# A nanobody against a YdhG-like domain

Target, a YdhG-like domain-containing protein from Propionibacteriales: MAESEFANVDDYLATQPAEVREVLENVRQVLHDAVPGAGETISYNMPTLTLDDKPLLYFSGWKQHISLYPIPPVDEDLAAAITPYIAGKGTLKFPLQEPIPYDLVARIAGAFVAGRGK

Starting binder, a 124-residue nanobody: QVQLQESGGGLVQPGGSLRLSCAASGRTSITLYMGWFRQAPGKGREFVASIMLLGGYTDYTDSVKGRFTISRDNAKNTMYLQMNNLKPEDTATYYCARILLYDPPRGRYNVDHWGQGTQVTVSS

Backbone model:
Amino acid sequence: MAESEFANVDDYLATQPAEVREVLENVRQVLHDAVPGAGETISYNMPTLTLDDKPLLYFSGWKQHISLYPIPPVDEDLAAAITPYIAGKGTLKFPLQEPIPYDLVARIAGAFVAGRGK
Amino acid sequence: QVQLQESGGGLVQPGGSLRLSCAASGRTSITLYMGWFRQAPGKGREFVASIMLLGGYTDYTDSVKGRFTISRDNAKNTMYLQMNNLKPEDTATYYCARILLYDPPRGRYNVDHWGQGTQVTVSS
């Protein structure tokens, strides 16, 4: 069983450089606003948003970007919107050198919630 | 209901080639990934290759890299697996799969629907 390096999301964020931490805090808030009732934990050594005590999505900070995992099932409009951010087979990558599309992050969170009804 | 129909399997000598096809029909839901898995006798079903609808990302298990190529014809809603330089260890039932998502923390594809399978046999 892999041991988590961080006790909680606050501990994770405290290890991040100031610029990355600020963006991750904004992402964290956007996700909670988009998913009423969401919790959070650390899974796989990264911040994890939960709903009904089950993982919904993961997010992490890197030197020059932040990432969201996985890529949820999406409709055509959302598919077009996320295409520029696809970075491999299950990762959305948002460069820190560009404005972070927080409204898109909210839409991605919503897609995970909509998919739970299936 | 989504339906996946594989074709193109057969018996081939080592070093030979086959091209598998997977035609998708029925009500299409949003699909970001399709792929191929295979199951040899006495073994579990294992990942072979995938293609992502958005961005064109492809993925292959190590043992087939450089020999197999996955592709898609969007107009025909058909996925292909070109298998070159076939080896006896490639002998398996090959399944087309609609993949709901890839889960990077677990390193696994979450398959939504399977085809019926097509047999590939590589033997002298």
């Amino acid at each position: 069983m892999a041991e988590s390096e961080f006790a909680n999301v606050d501990d994770y964020l405290a290890t991040q450089p100031a610029e990355v931490r600020e963006v991750l805090e904004n992402v964290r808030q956007v996700l909670h606003d988009a998913v009423p009732g969401a919790g959070e934990t650390i899974s796989y050594n990264m911040p994890t948003l939960t709903l009904d005590d089950k993982p919904l999505l993961y997010f992490s900070g890197w030197k020059q970007h932040i990432s969201l995992y996985p890529i949820p099932p999406v409709d055509e409009d959302l598919a077009a919107a996320i295409t520029p951010y696809i970075a491999g087979k299950g990762t959305l990558k948002f460069p820190l050198q560009e404005p972070i599309p927080y409204d898109l992050v909210a839409r991605i969170a919503g897609a995970f919630v909509a998919g739970r009804g299936k | 209901q989504v339906q996946l129909q594989e074709s193109g399997g057969g018996l081939v000598q080592p070093g030979g080639s086959l091209r598998l096809s997977c035609a998708a029909s029925g009500r299409t839901s949003i699909t970001l990934y399709m792929g191929w898995f295979r199951q040899a006798p006495g073994k579990g079903r294992e990942f072979v290759a995938s293609i992502m609808l958005l961005g064109g990302y492809t993925d292959y298990t190590d043992s087939v890299k450089g020999r197999f190529t996955i592709s898609r014809d969007n107009a025909k809603n058909t996925m292909y697996l070109q298998m070159n330089n076939l080896k006896p260890e490639d002998t398996a039932t090959y399944y087309c799969a609609r993949i709901l998502l890839y889960d990077p923390p677990r390193g696994r594809y979450n398959v939504d629907h399977w085809g019926q399978g097509t047999q590939v046999t590589v033997s002298s």

Residues are numbered sequentially along each chain, not by an antibody scheme. Every structure and effect described here was predicted, and none was measured.

The target site comprised an aromatic patch (Y44, Y58 and Y69, with M46), a proline-rich loop from P70 to D75, helix residues E76 and A79, and a loop bearing I86, G88, K89 and G90. The binder's CDR3 covered the patch and P70, CDR1 lay along the proline-rich loop, CDR2 reached the helix, and all three met K89. Each candidate was made from the best design so far, the incumbent, and compared with it.

## The aromatic patch and the neighbouring loops

The first candidate changed P to Q at position 105, where the proline rested against target Y44 and Y58. With glutamine in place, the binder was predicted to underperform the incumbent. The pose shifted, and Q105 hydrogen-bonded to target N45 instead. A polar amide was probably a poor partner for the aromatic rings.

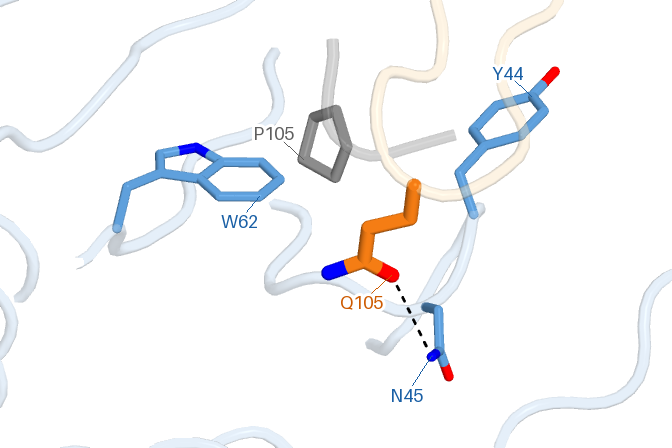
P to Q at position 105 near target Y44, N45 and W62, with the old binder laid onto the new pose (old side chain gray, new orange, target blue). Each close-up shows one of several predicted models, with close polar atoms joined by dashes; the text follows the consensus of the predictions, so the two can differ.

Next came I to V at position 30 and Y to L at 109. I30 had touched target D75, while Y109 only grazed target K89. The pair was predicted to reduce affinity. V30 made a backbone hydrogen bond with target V74 and touched D75 and E76, whereas L109 had no lasting contact. These contacts did not explain the decline.

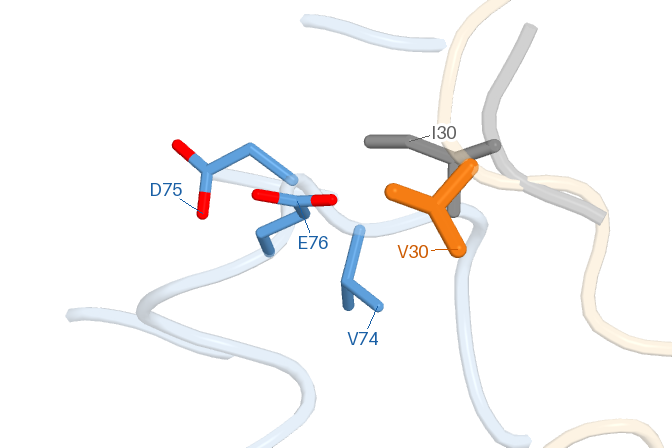
I to V at position 30, with target V74, D75 and E76.

Y to E at position 57 replaced a ring lying against target G88 and K89. The mutation greatly destabilized the modelled complex. No reliable pose emerged, suggesting that a carboxylate suited this spot poorly despite the nearby lysine.

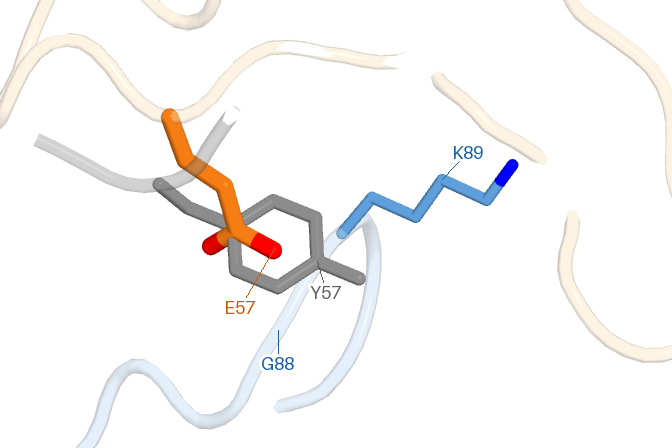
Y to E at position 57, with target G88 and K89.

One candidate combined Y to R at position 33, L to P at 54 and Y to F at 102. Y33 had hydrogen-bonded to the target's K89 backbone, L54 had touched its A79, and Y102 its K89 and G90. This variant lost much of its predicted affinity and could not be placed with confidence. Arginine beside lysine, or proline constraining CDR2, could have been responsible.

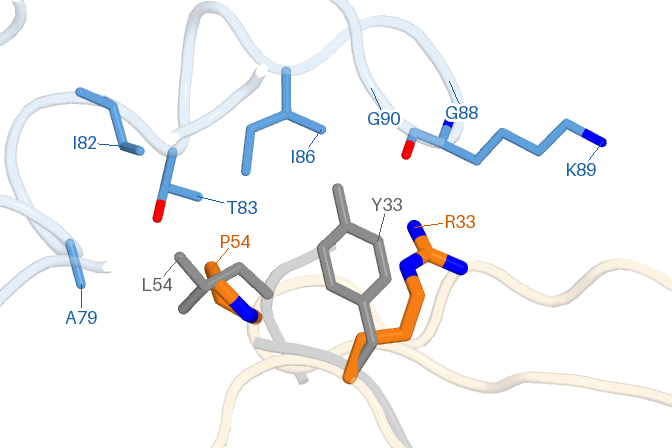
L to P at position 54 and Y to R at 33, laid onto the earlier pose, with target A79, I86 and K89.

I to L at position 30 was paired with P to I at 105, altering the contacts with target D75 and with target Y44 and Y58, respectively. With both in place, the binder outperformed the incumbent in the prediction and replaced it. L30 still touched D75, while I105 added target M46 and Y69. Fuller coverage of the hydrophobic patch was a plausible cause, though neither mutation was tested alone.

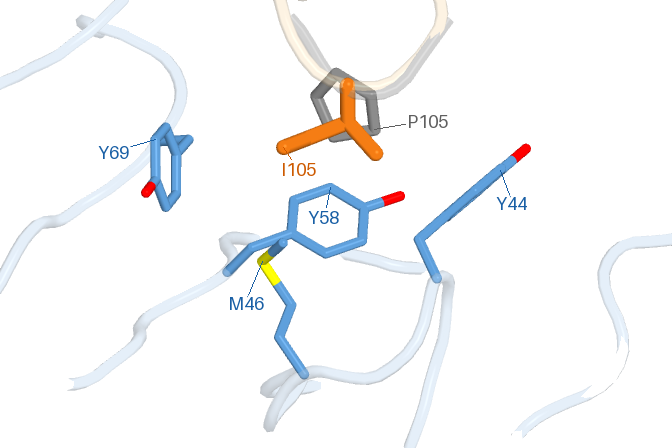
P to I at position 105, with target Y44, M46, Y58 and Y69.

## Around target K89 and P70

Y to F at position 33 and Y to D at 102 altered two rings flanking target K89, the first also bonded to its backbone. Together they were predicted to reduce affinity sharply. No dependable pose was found, leaving the cause uncertain.

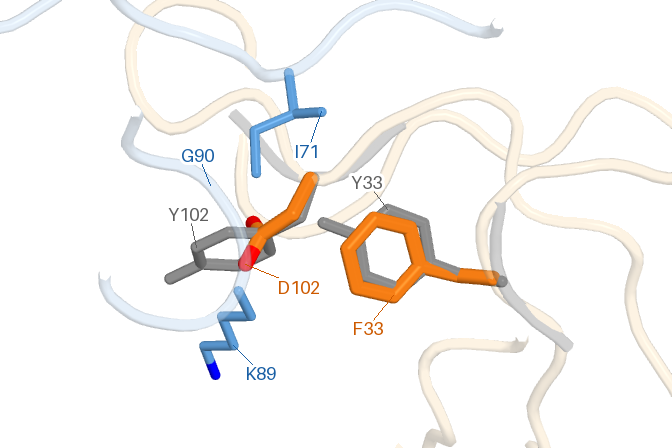
Y to D at position 102 and Y to F at 33, laid onto the earlier pose, with target I71, K89 and G90.

L to F at position 101 came with D to S at 103. L101 had leaned on target P70, which D103 merely brushed. The mutations destabilized the computed complex. Both new residues kept those contacts, but binder Y57 lost touch with target I86. The larger ring apparently found no additional surface to cover.

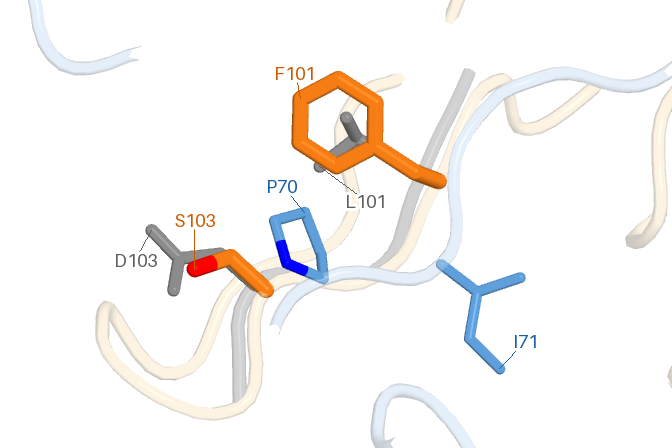
L to F at position 101 and D to S at 103, with target P70 and I71.

Y to F at position 57, which lay against target I86 and G88, accompanied Y to D at 102, beside target K89. The variant lost a great deal of predicted affinity. F57 kept its contacts and D102 formed a salt bridge with K89, but binder Y33 lost its hold on that lysine. Both candidates carrying D102 fared very badly, suggesting that an extra charge pair could not replace the ring.

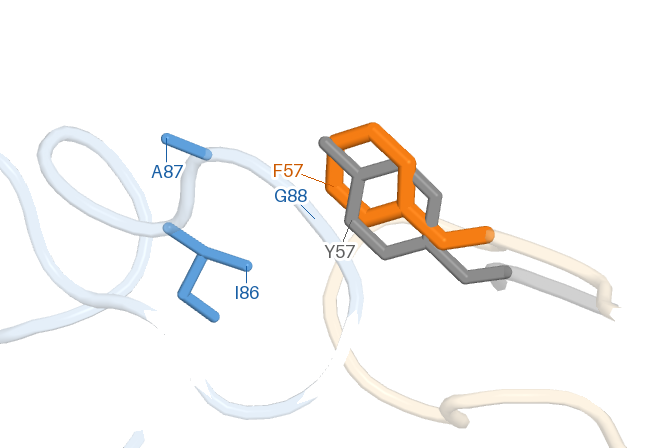
Y to F at position 57, with target I86, A87 and G88.

D to P at position 59 and L to A at 100 changed the residues that formed a salt bridge with target K89 and packed against target P73. With these in place, the binder was predicted to fall short of the incumbent. P59 touched K89 without pairing its charge, and A100 barely reached the proline-rich loop. Either loss could have mattered.

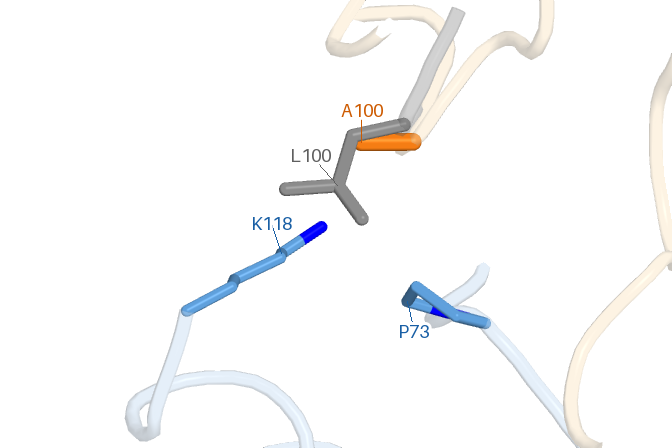
L to A at position 100, with target P73 and K118.

Another candidate joined Y to L at position 57, D to N at 59 and P to L at 104. The old residues had met target I86 and G88, target K89, and target Y69, P70 and G90, respectively. The set was predicted to reduce affinity severely. Its pose was unreliable, perhaps because it removed both the salt bridge and a proline shaping CDR3.

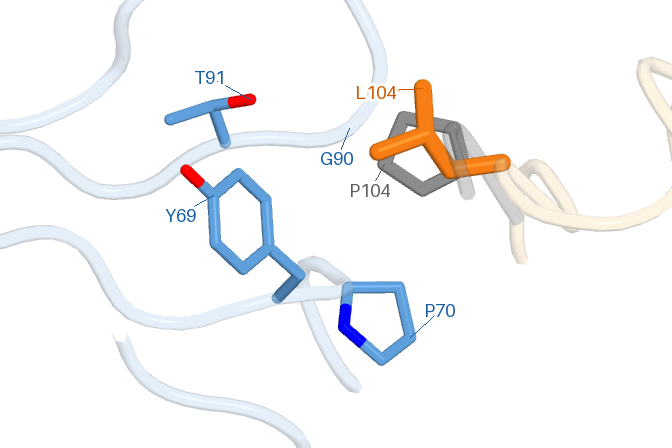
P to L at position 104, with target Y69, P70, G90 and T91.

Y to F at position 33 returned alongside Y to V at 57 and G to E at 107. Y33 had bonded to the target's K89 backbone, Y57 had covered its I86 and G88, and G107 had no steady partner. The combination stabilized the modelled complex and became the incumbent. F33 packed against K89 without the hydrogen bond, while V57 and E107 made no persistent contact. The gain had no evident explanation in these contacts, but neither tyrosine was indispensable.

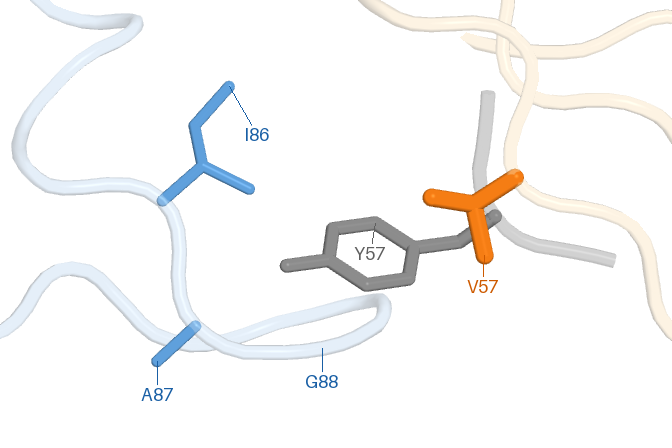
Y to V at position 57, with target I86, A87 and G88.

## CDR3 and the aromatic patch

I to V at position 105 trimmed one carbon from the side chain touching target Y44, M46 and Y58. The variant lost substantial predicted affinity. The binder shifted, V105 met target W62, and CDR1 lost contacts with target I71, V74 and D75. Isoleucine's fit may have helped hold the whole pose.

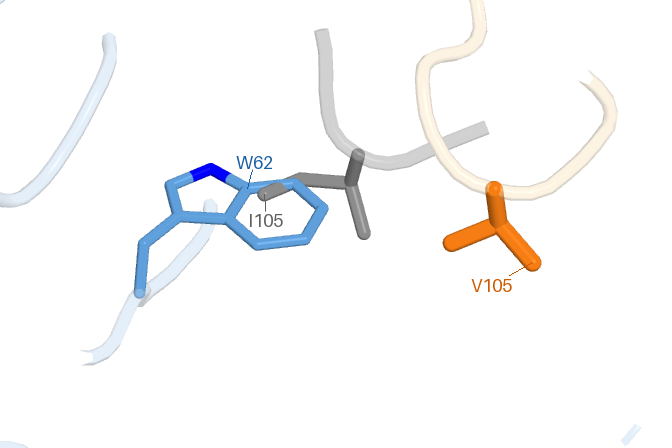
I to V at position 105 near target W62, with the old binder laid onto the new pose.

L to E at position 32, F to Y at 33 and I to A at 105 were tried together. The old residues had touched target I71 to P73, K89, and the aromatic patch, respectively. With all three in place, the binder underperformed the incumbent in the prediction. E32 and Y33 scarcely reached the target, and A105 kept Y44 and Y58 but lost M46. Reduced nonpolar packing was a likely cause, although the setback was milder than with valine, so size at 105 was not the whole story.

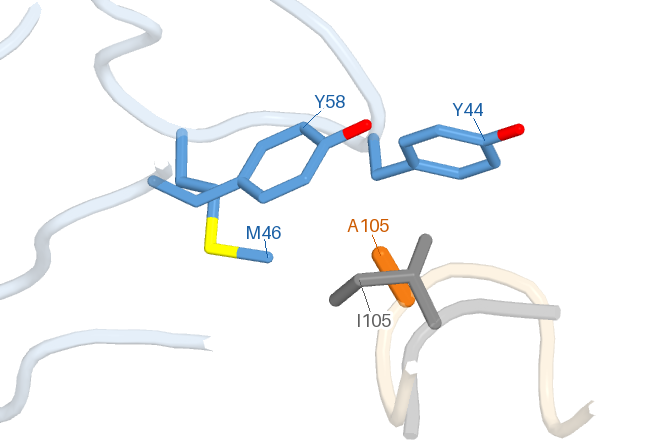
I to A at position 105, with target Y44, M46 and Y58.

L to F at position 101, against target P70, was then tested alone. It was predicted to reduce affinity. In a shifted pose, F101 reached target Y44, M46, Y69 and G90, while binder L30 left target V74 and D75. Neither candidate with this ring improved, so leucine seemed the better fit.

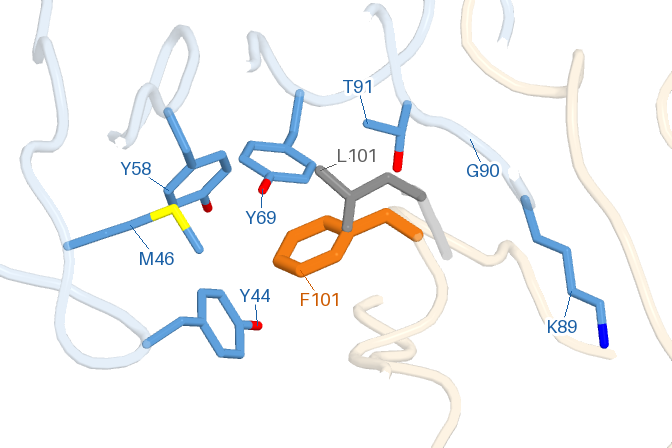
L to F at position 101, with the old binder laid onto the new pose, near target Y44, M46, Y69 and G90.

## The helix and the K89 loop

L to E at position 54 came with R to K at 106. L54 had packed against target A79 and I86, while R106 skimmed target Y44 and Y58. The pair strongly destabilized the computed complex. K106 behaved much like arginine, but E54 had no stable contact. A carboxylate probably suited this nonpolar surface poorly, especially near target E76.

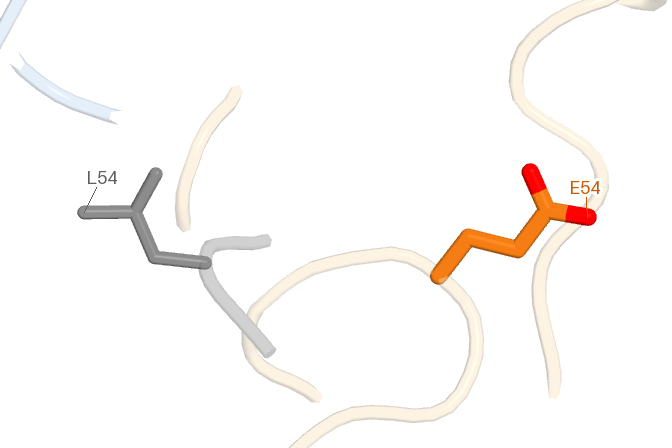
L to E at position 54, with the old binder laid onto the new pose and no target residue close enough to draw.

L to F at position 54 placed a ring where leucine had met target A79 and I86. This variant gained predicted affinity and became the incumbent. F54 lay against target E76 and A79, suggesting that a broad nonpolar face suited the helix, even though binder L32 lost contact with target P72 and P73.

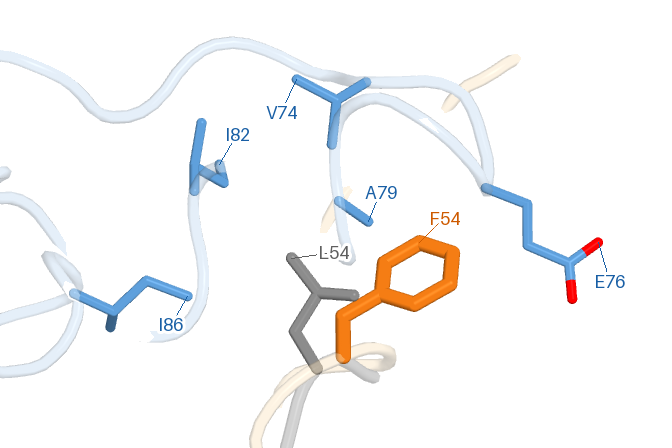
L to F at position 54, with target V74, E76, A79, I82 and I86.

F to Y at position 33 restored a hydroxyl to the ring packed against target K89. With tyrosine in place, the binder was predicted to underperform the incumbent. The hydrogen bond to the K89 backbone returned, but perhaps did not repay the cost of removing water from the hydroxyl.

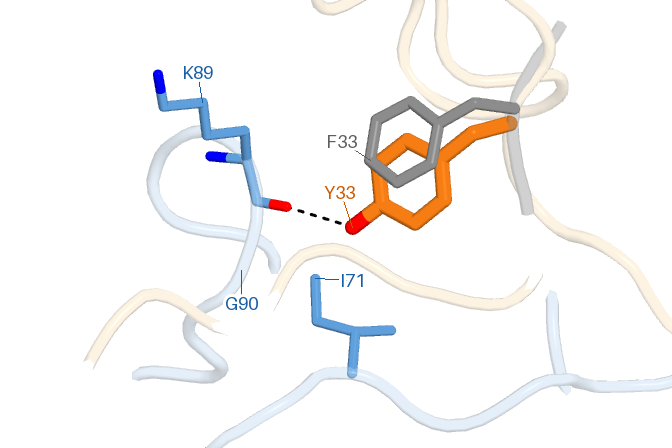
F to Y at position 33, with target I71, K89 and G90.

## What the target wants

The best design carried L30, F33, F54, V57, I105 and E107. It had a confidently modelled interface and was predicted to bind far better than the start.

Final binder: QVQLQESGGGLVQPGGSLRLSCAASGRTSLTLFMGWFRQAPGKGREFVASIMLFGGVTDYTDSVKGRFTISRDNAKNTMYLQMNNLKPEDTATYYCARILLYDPIRERYNVDHWGQGTQVTVSS

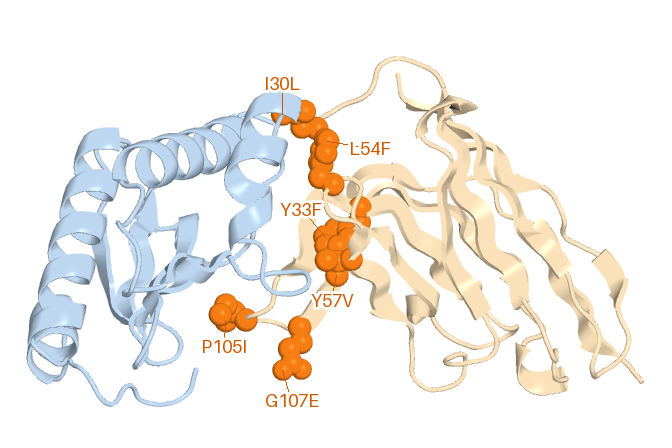
The final complex, with the target pale blue, the binder pale orange and the side chains that differ from the start as orange spheres.

The predictions favored mostly nonpolar contacts. Single mutations supported isoleucine at binder position 105 for the aromatic patch, phenylalanine at 54 for the helix, leucine at 101 for target P70, and phenylalanine over tyrosine at 33 for target K89. Evidence from combined mutations, which was less decisive, favored keeping binder Y102 and the D59 salt bridge at K89, L32 and L100 on the proline-rich loop, and P104 against target Y69 and P70. Binder L30, V57 and E107 were carried along without individual proof of benefit.

The predictions disfavored glutamine or valine at 105, phenylalanine at 101 and glutamate at 57. Acidic residues at 32, 54 and 102 appeared only in poorer combinations. A new hydrogen bond or salt bridge was not in itself enough to raise predicted affinity.